Designing a minibinder against a LuxR-type regulator: reading an interface one variant at a time

Target, LuxR C-terminal-related transcriptional regulator from Kitasatospora (possibly one domain of it): MTAVDDALGDLRTSASRIGSLSDRQEEVLHLLVLDLSNQQVADHLGITERTVKAHVAALMDRLGVHSRLRLAMVALYHRMTTVPADNGHDANDRLDS
Binder, the 63-residue starting design: PSARKRLLARMLPGIIRMAKRIILRSELGEEEADEDEDDEGAITESDLAALSELTRQVLRAIQ

This is the structural model for those sequences.
């Protein structure tokens, strides 16, 4: 059980830090998950590719990961485990799938 | 399906493409496929284990 728990445990830990991201960092993270290139992210946000790279580096540092793939996995894990609008319904207070 | 399920269904393919690109680059060591590598790095065994389990859980969530 420890190997499987370790596989998602690091993601869970990193995802818990998403609440500390700035609004700009969350915007960048969201776009990275959709597999946009740094240039596509830059175009979408109206900033330079160099600035996007700086945001990506900051995301990696704050979330404790060292690759873009891991960032995306953390973001996906966060969205899977957090239900921002629907979590108020009693019928779905369990997330045990 | 809910909006959450639709969002998860949009996010998962992007992550899979990213992982496949990294894996393919590694398997085709003779072919130069590194033009747009920007902080992607190498995929680790830990990354593969996490991706596999995360994919399984997301697929279950979107039914």
């Amino acid at each position: 059980m420890t190997a499987v728990d370790d596989a998602l445990g690091d993601l869970r830990t990193s995802a818990s830090r998403i609440g500390s991201l700035s609004d700009r960092q969350e915007e960048v993270l969201h776009l990275l998950v959709l597999d946009l290139s740094n240039q596509q992210v830059a175009d979408h946000l109206g900033i330079t590719e160099r600035t996007v790279k700086a945001h990506v580096a900051a995301l990696m540092d704050r979330l404790g990961v060292h690759s873009r793939l891991r960032l995306a996995m953390v973001a996906l894990y966060h969205r899977m485990t957090t239900v921002p609008a629907d979590n108020g319904h009693d019928a779905n207070d369990r997330l045990d799938s | 399906p809910s909006a959450r399920k639709r969002l998860l269904a949009r996010m998962l393919p992007g992550i899979i493409r990213m992982a496949k690109r990294i894996i393919l680059r590694s398997e085709l060591g003779e072919e130069e496929a590194d033009e747009d590598e920007d902080d992607e790095g190498a995929i680790t065994e830990s990354d593969l284990a996490a991706l596999s389990e995360l994919t399984r859980q997301v697929l279950r969530a979107i039914q």

The binder lies against a largely greasy surface of the target. Leu8, Val33, Leu69, Ala72, Met73, Leu76 and Met80 supply much of the nonpolar area, while Asp35, Arg70 and Arg79 offer charge. Two binder helices do most of the work, and the loop between them adds a few contacts. Binding effects here are predictions, read from interfaces that were themselves modelled; nothing was measured. Each variant is compared with the baseline, the best design so far, which at first is the starting design.

1. Q: In helix 1, the binder's Met11 packs on the target's Val33, Ala75, Leu76 and Arg79. In helix 2, Arg60 has no steady contact. What happens with Met11Trp and Arg60Ser together?
A: The modelled interface holds level, so the baseline stays. Trp11 keeps all of Met11's contacts and adds His30 and Leu34, while Ser60 still touches nothing steadily. A broad aromatic ring probably suits this greasy surface about as well as methionine does, but the extra contacts bring no predicted gain.

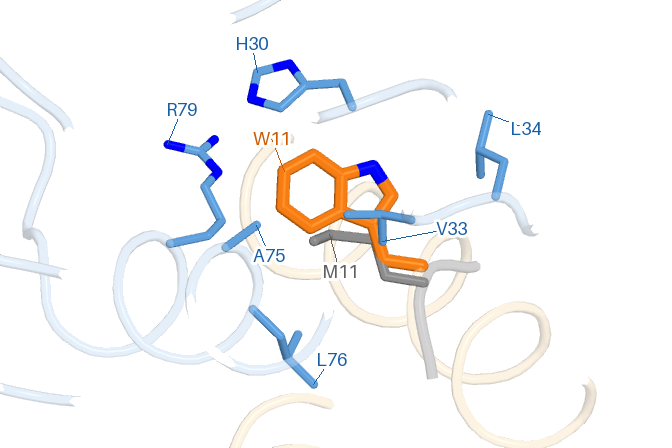
Close-up of Met11Trp, with the old side chain in gray, the new one in orange and the target's His30, Val33, Leu34, Ala75, Leu76 and Arg79 in blue. In every panel, a dashed line is a polar contact in that particular model; the text counts only contacts that most of the models share.

2. Q: Arg10, in helix 1, makes only slight contact with the target's Leu34. Glu53, in helix 2, packs on Val4 and Leu8. How does the variant with Arg10Met and Glu53His compare?
A: Again there is no real change, and the baseline is kept. Met10 touches Leu34 as lightly as arginine did, and His53 holds Leu8 but not Val4. Neither original charge has a charged partner on the target, which may be why losing both costs little.

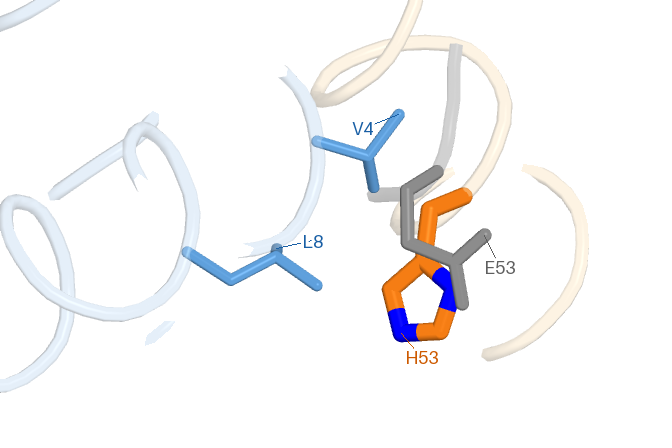
Close-up of Glu53His beside the target's Val4 and Leu8.

3. Q: Four substitutions arrive together: Leu8Gln, Arg21Val, Ile22Phe and Asp39Glu. In helix 1, Leu8 packs on the target's Arg79 and Met80, Arg21 forms a salt bridge with Asp35, and Ile22 packs on Leu69. In the loop, Asp39 packs on Val56 and Met60 and shares a backbone-to-backbone hydrogen bond with Arg68. Does the interface survive?
A: It deteriorates sharply, and the baseline stands. The model finds no placement it can trust, so there are no new contacts to read. The set swaps a greasy side chain for a polar one and removes a charge facing Asp35; either could contribute, but the four cannot be separated.

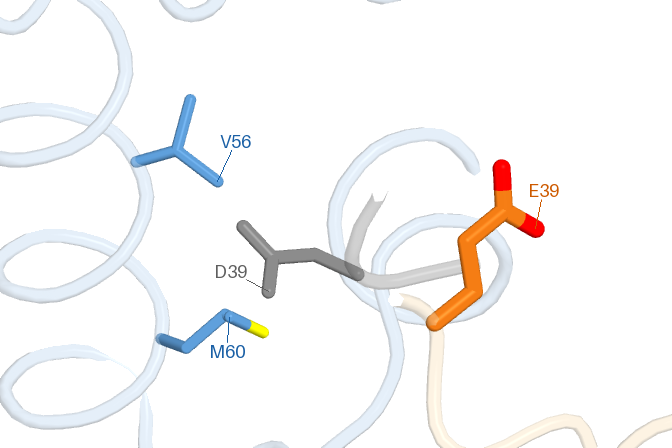
Close-up of Asp39Glu beside the target's Val56 and Met60.

4. Q: Leu7, in helix 1, packs on the target's Arg79, and Glu53 packs on Val4 and Leu8. What do Leu7Thr and Glu53Arg do?
A: The modelled interface stays about where it was, and so does the baseline. Thr7 still packs on Arg79. Arg53 keeps Leu8, loses Val4 and gains a salt bridge with the target's Asp5, as opposite charges allow. That new pairing earns no visible advantage here.

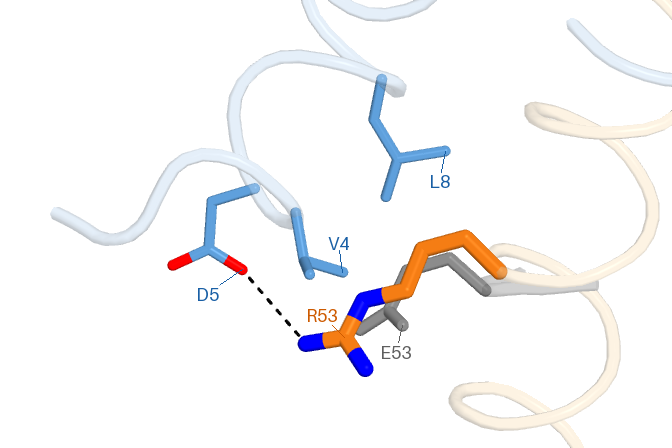
Close-up of Glu53Arg beside the target's Val4, Asp5 and Leu8.

5. Q: The next variant combines Arg10Tyr, Met11Lys, Asp38Phe and Gln57Asp. Arg10 grazes Leu34, Met11 packs on Val33, Ala75, Leu76 and Arg79, the loop's Asp38 has no steady contact, and Gln57 in helix 2 packs on Met80. What is the combined effect?
A: The interface deteriorates, and the baseline is unchanged. Tyr10 now packs on Leu34, Phe38 only grazes Arg68, and Asp57 keeps Met80. Lys11 holds Val33 and Leu76 but sits near Arg79, a like charge. That repulsion is a reasonable suspect, though not an isolated one.

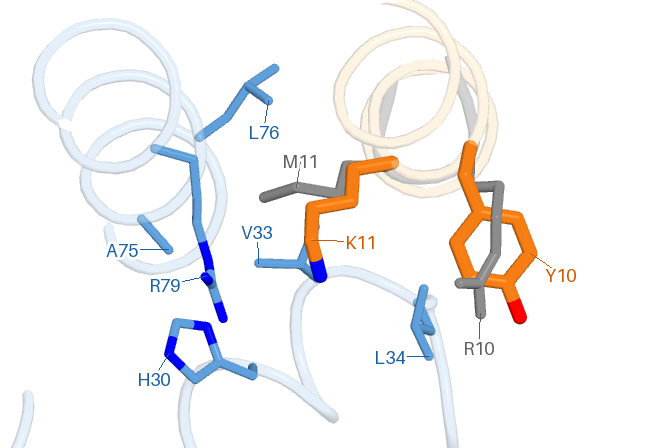
Close-up of Met11Lys and Arg10Tyr beside the target's His30, Val33, Leu34, Ala75, Leu76 and Arg79.

6. Q: Helix 2 places Glu53 on the target's Val4 and Leu8, and Leu54 on Met73, Leu76, Tyr77 and Met80. What follows from Glu53Val with Leu54Tyr?
A: A sharp deterioration follows, and the baseline holds. Val53 keeps both of its contacts. Tyr54 keeps Met73, Leu76 and Tyr77 and gains a hydrogen bond to the backbone of Tyr77, but loses Met80. Nearby, Gln57 loses Met80 and Val58 loses Leu76. The bulkier, more polar tyrosine may disturb this packing, although the pair leaves that unproven.

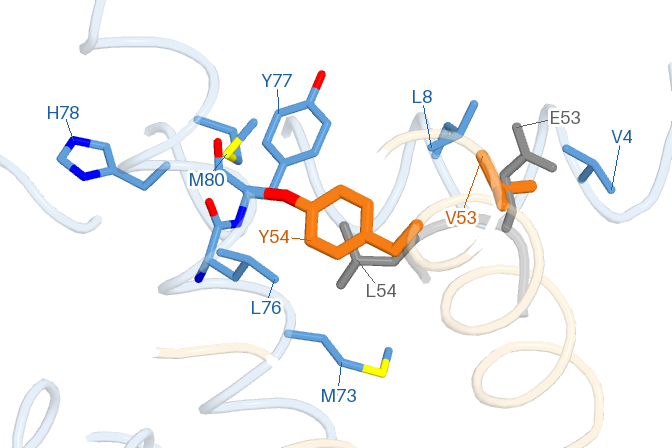
Close-up of Leu54Tyr and Glu53Val beside the target's Val4, Leu8, Met73, Leu76, Tyr77, His78 and Met80.

7. Q: Arg4, near the start of helix 1, hydrogen-bonds to the backbone of the target's Met80 and packs on Met80 and Val83. Leu8 packs on Arg79 and Met80, Leu12 grazes Leu76, and the loop's Ile43 packs on Leu69. Can the binder take Arg4Lys, Leu8Lys, Leu12Lys and Ile43Met at once?
A: The modelled interface deteriorates sharply, leaving the baseline in place. No reliable placement emerges, so the new contacts are unknown. Placing lysines at two leucine positions puts charge against a greasy surface, with Arg79 close to position 8, and this probably hurts.

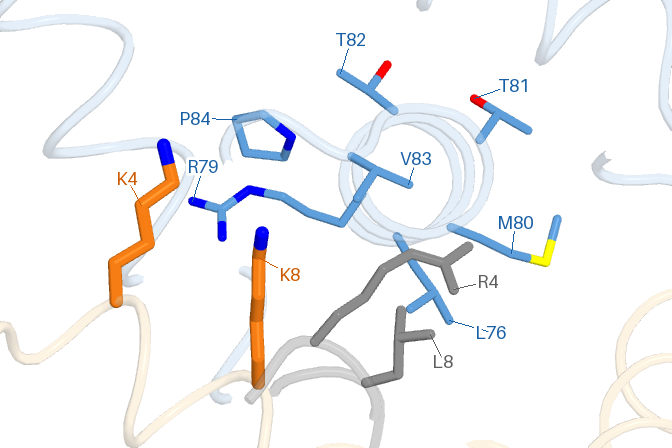
Close-up of Arg4Lys and Leu8Lys, the variant laid onto the earlier design's pose, with the target's Leu76, Arg79, Met80, Thr81, Thr82, Val83 and Pro84.

8. Q: Arg4 has the contacts just described, and Leu7 packs on Arg79. What do Arg4Tyr and Leu7Glu bring?
A: The interface improves, and this variant becomes the baseline, carrying Tyr4 and Glu7 forward. Tyr4 retains the hydrogen bond to the backbone of Met80 and the packing on Met80 and Val83, and adds Pro84. Glu7 still packs on Arg79 and now forms a salt bridge with it. An aromatic ring among nonpolar residues and a negative charge beside a positive one both make sense, but the gain belongs to the pair.

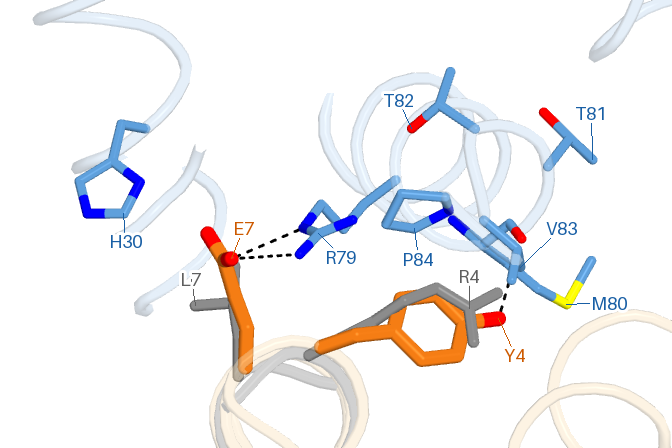
Close-up of Arg4Tyr and Leu7Glu beside the target's His30, Arg79, Met80, Thr81, Thr82, Val83 and Pro84.

9. Q: In the new baseline, Glu7 pairs with the target's Arg79, the loop's Glu40 packs on Arg68, Asp47 in helix 2 forms a salt bridge with Arg70, and Glu53 packs on Ala7 and Leu8. What if they become Glu7Ser, Glu40Met, Asp47Arg and Glu53Lys?
A: The outcome is a sharp deterioration, and the baseline stays. The model cannot place this variant with confidence. Two salt bridges lose their negative partner, and Arg47 would bring a like charge toward Arg70, so charge is the likeliest explanation for the group.

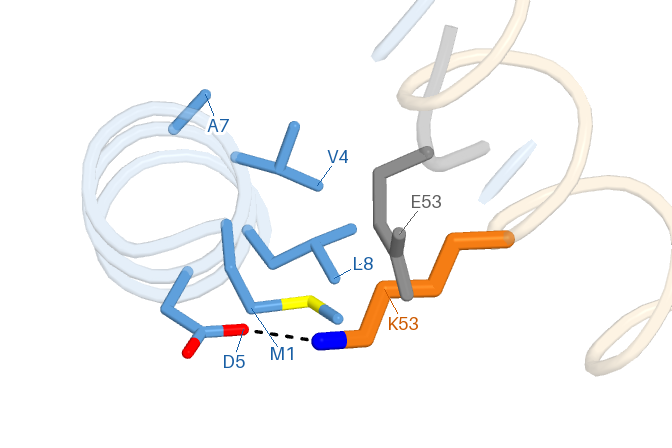
Close-up of Glu53Lys beside the target's Met1, Val4, Asp5, Ala7 and Leu8.

10. Q: Arg21, in helix 1, forms a salt bridge with the target's Asp35, and Leu51, in helix 2, packs on Met73. How do Arg21Met and Leu51Ile fare?
A: The modelled interface deteriorates, so the baseline is retained. Met21 has no steady contact. Ile51 keeps Met73 and adds Leu69. Since position 51 loses nothing visible, the missing salt bridge is the more likely cause, though the two were not tried apart.

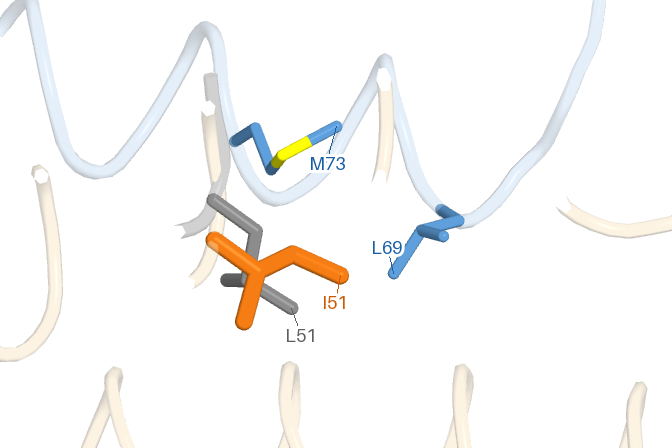
Close-up of Leu51Ile beside the target's Leu69 and Met73.

11. Q: Tyr4 holds Met80, Val83 and Pro84; Ile15 packs on Val33, Ala72, Met73 and Leu76; Met18 packs on Arg68 and Leu69. The loop's Asp36 sits near the target's Glu49, a like charge. What do Tyr4Arg, Ile15His, Met18Phe and Asp36Glu do?
A: The interface deteriorates sharply, and the baseline survives. Arg4 only grazes Met80, Thr82 and Pro84, without the hydrogen bond. His15 keeps Leu76 alone. Phe18 packs on Asp35, Leu69 and Ala72, and Glu36 still faces Glu49. Polar histidine is probably a poor match for the greasy surroundings of position 15, but the blame is shared.

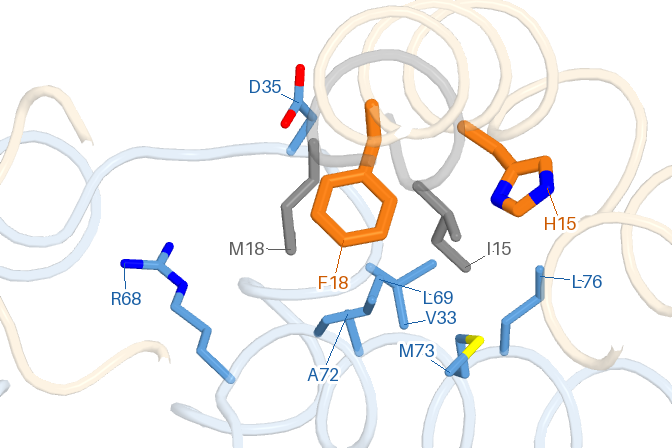
Close-up of Met18Phe and Ile15His beside the target's Val33, Asp35, Arg68, Leu69, Ala72, Met73 and Leu76.

12. Q: Glu7 and Arg21 hold salt bridges with the target's Arg79 and Asp35, Ile22 packs on Leu69, and Glu53 packs on Ala7 and Leu8. What is the result of Glu7Arg, Arg21His, Ile22Asp and Glu53Asp?
A: Another sharp deterioration, with the baseline unchanged. Arg7 packs on His30 but crowds Arg79 with like charge, His21 has no steady contact, and Asp22 merely grazes Leu69. Asp53 packs on Val4 and Leu8. Lost charge pairing is the simplest reading of the combined result.

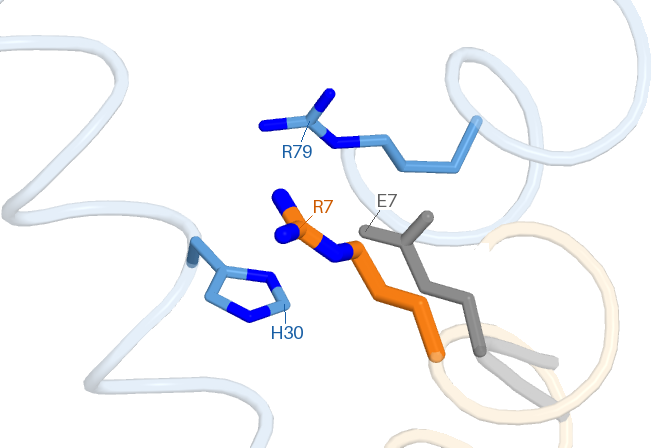
Close-up of Glu7Arg beside the target's His30 and Arg79.

13. Q: Gly14, in helix 1, grazes Val33, Leu34 and Asp35, while Arg17 forms a salt bridge with Asp35. In helix 2, Asp47 pairs with Arg70 and Ala49 grazes Ala7. Where do Gly14Asp, Arg17Glu, Asp47Thr and Ala49Gly lead?
A: To a sharp deterioration; the baseline remains. No dependable placement results. Asp14 and Glu17 would both bring negative charge toward the target's Asp35, a probable source of repulsion, while Thr47 cannot replace the salt bridge to Arg70.

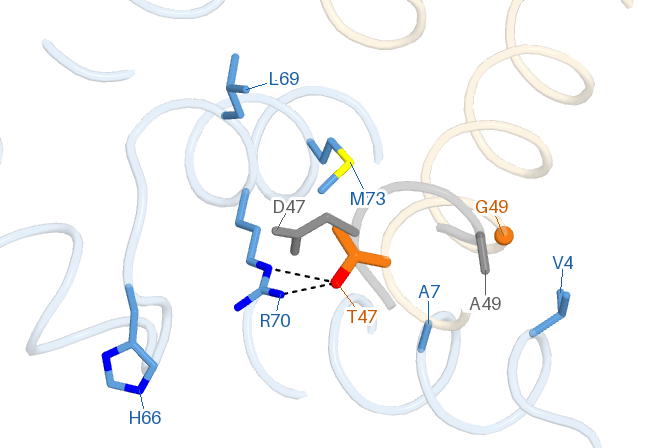
Close-up of Asp47Thr and Ala49Gly beside the target's Val4, Ala7, His66, Leu69, Arg70 and Met73.

14. Q: Glu7 pairs with Arg79, Leu8 packs on Arg79 and Met80, Arg21 pairs with Asp35, and Gln57 packs on Met80. What happens with Glu7Gln, Leu8Gln, Arg21Tyr and Gln57Lys?
A: The modelled interface deteriorates sharply, and the baseline is kept. The model offers no trustworthy pose. Two charged partners disappear and a greasy leucine turns polar, any of which could weaken predicted binding.

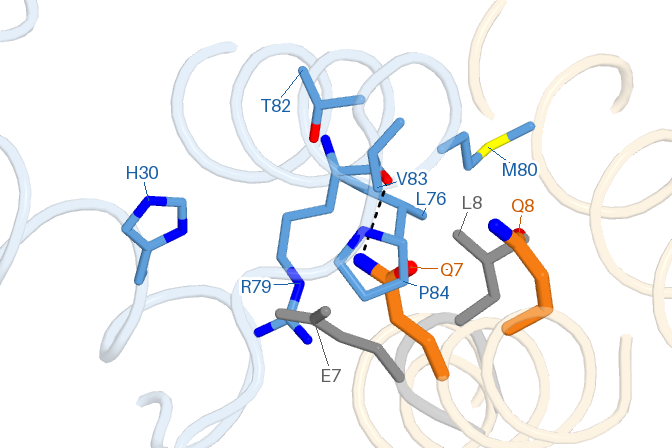
Close-up of Glu7Gln and Leu8Gln beside the target's His30, Leu76, Arg79, Met80, Thr82, Val83 and Pro84.

15. Q: Leu12, in helix 1, grazes the target's Leu76, and the loop's Glu40 packs on Arg68. What do Leu12Ala and Glu40Leu change?
A: The interface deteriorates, so the baseline stands. Ala12 has no steady contact, and Leu40 only brushes Ser67 and Arg68. The smaller side chain at 12 and the lost negative charge near Arg68 are both plausible causes.

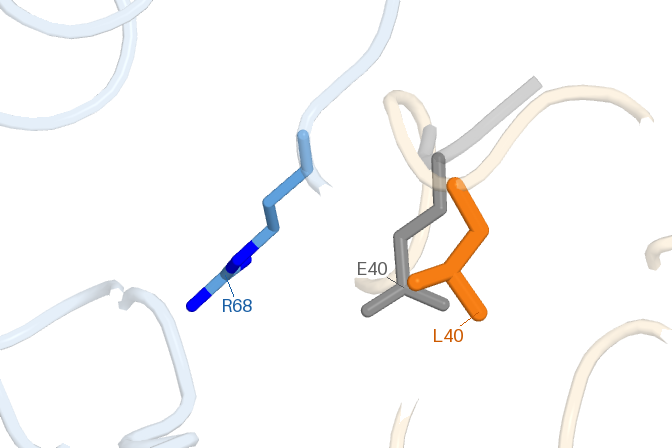
Close-up of Glu40Leu beside the target's Arg68.

16. Q: In helix 2, Asp47 forms a salt bridge with the target's Arg70, and Val58 packs on Leu76 and Met80. What do Asp47Ser and Val58Phe do?
A: The interface deteriorates, and the baseline is not replaced. Ser47 keeps a hydrogen bond to Arg70 but not the charge pairing. Phe58 only grazes Met80, and Tyr4 loses its packing there, so the larger ring may fit poorly.

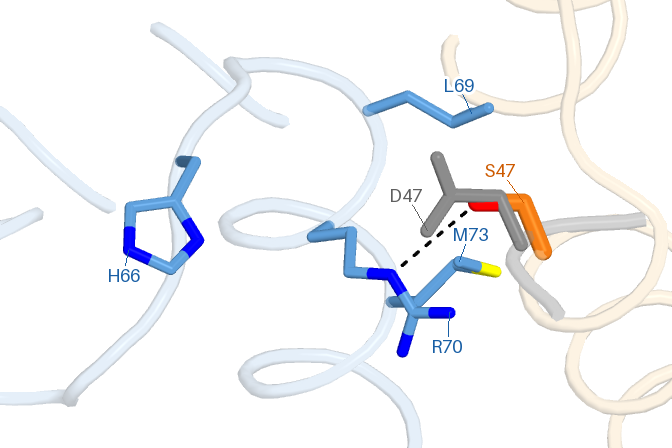
Close-up of Asp47Ser beside the target's His66, Leu69, Arg70 and Met73.

17. Q: Ile15 packs on Val33, Ala72, Met73 and Leu76, and the loop's Ile43 packs on Leu69. Leu24, in helix 1, and Gly41, in the loop, have no steady contact. What comes of Ile15Val, Leu24Ala, Gly41Lys and Ile43Val?
A: The interface improves, and this variant becomes the baseline. Val15 keeps Ala72 and Leu76, Val43 keeps Leu69, and positions 24 and 41 still touch nothing steadily. Elsewhere, Arg10 packs on Leu34 and Leu12 on Leu76, while Ile22 loses Leu69. The contacts do not clearly explain the gain.

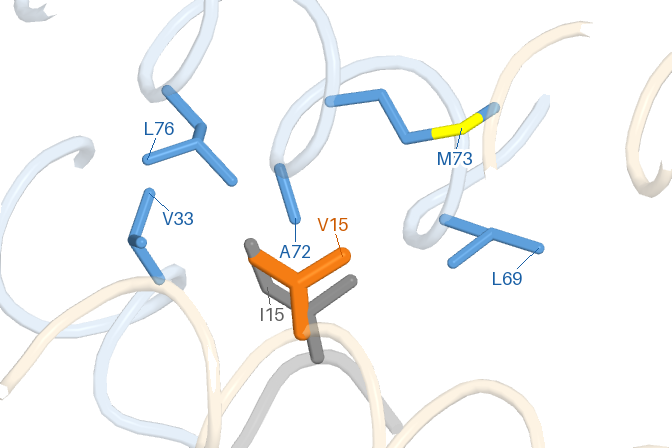
Close-up of Ile15Val beside the target's Val33, Leu69, Ala72, Met73 and Leu76.

The last baseline is the best design overall, with a better predicted interface than the starting design. It carries Tyr4, Glu7, Val15, Ala24, Lys41 and Val43.

Final design: PSAYKRELARMLPGVIRMAKRIIARSELGEEEADEDEDDEKAVTESDLAALSELTRQVLRAIQ

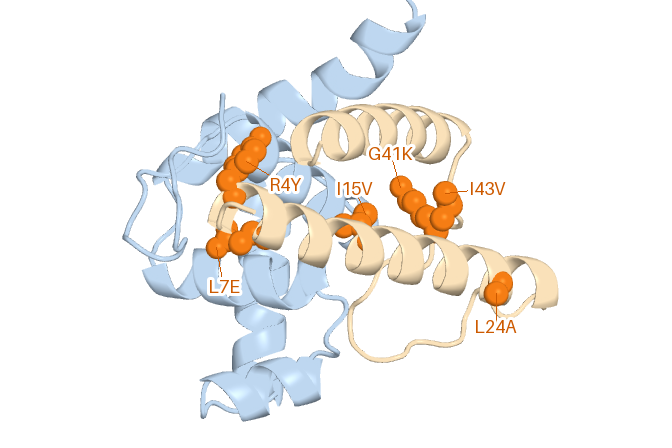
The whole final complex, with the target in pale blue, the binder in pale orange and the side chains that differ from the start as orange spheres.

What does this target want from a binder? The predictions favor a greasy core with well-placed charges. Leucine suits positions 8, 12 and 54, and every polar, charged or smaller replacement tried there belongs to a variant that deteriorates. Position 11 accepts methionine or tryptophan, while lysine is suspect near Arg79. Valine works at 15 and 43 within the final set.

For charge, keep arginine at 17 and 21 to face Asp35, and aspartate at 47 to face Arg70. Glutamate at 7 suits Arg79, and tyrosine at 4 suits the stretch from Met80 to Pro84, though these two were credited only as a pair. Position 53 looks more forgiving: histidine and arginine both hold level there, each alongside a second substitution.

Avoid polar groups on the greasy patch, like charges beside Asp35, Arg70 or Arg79, and added bulk at 54 and 58. Most of these lessons come from combined substitutions, so they are leads to test singly, not settled rules.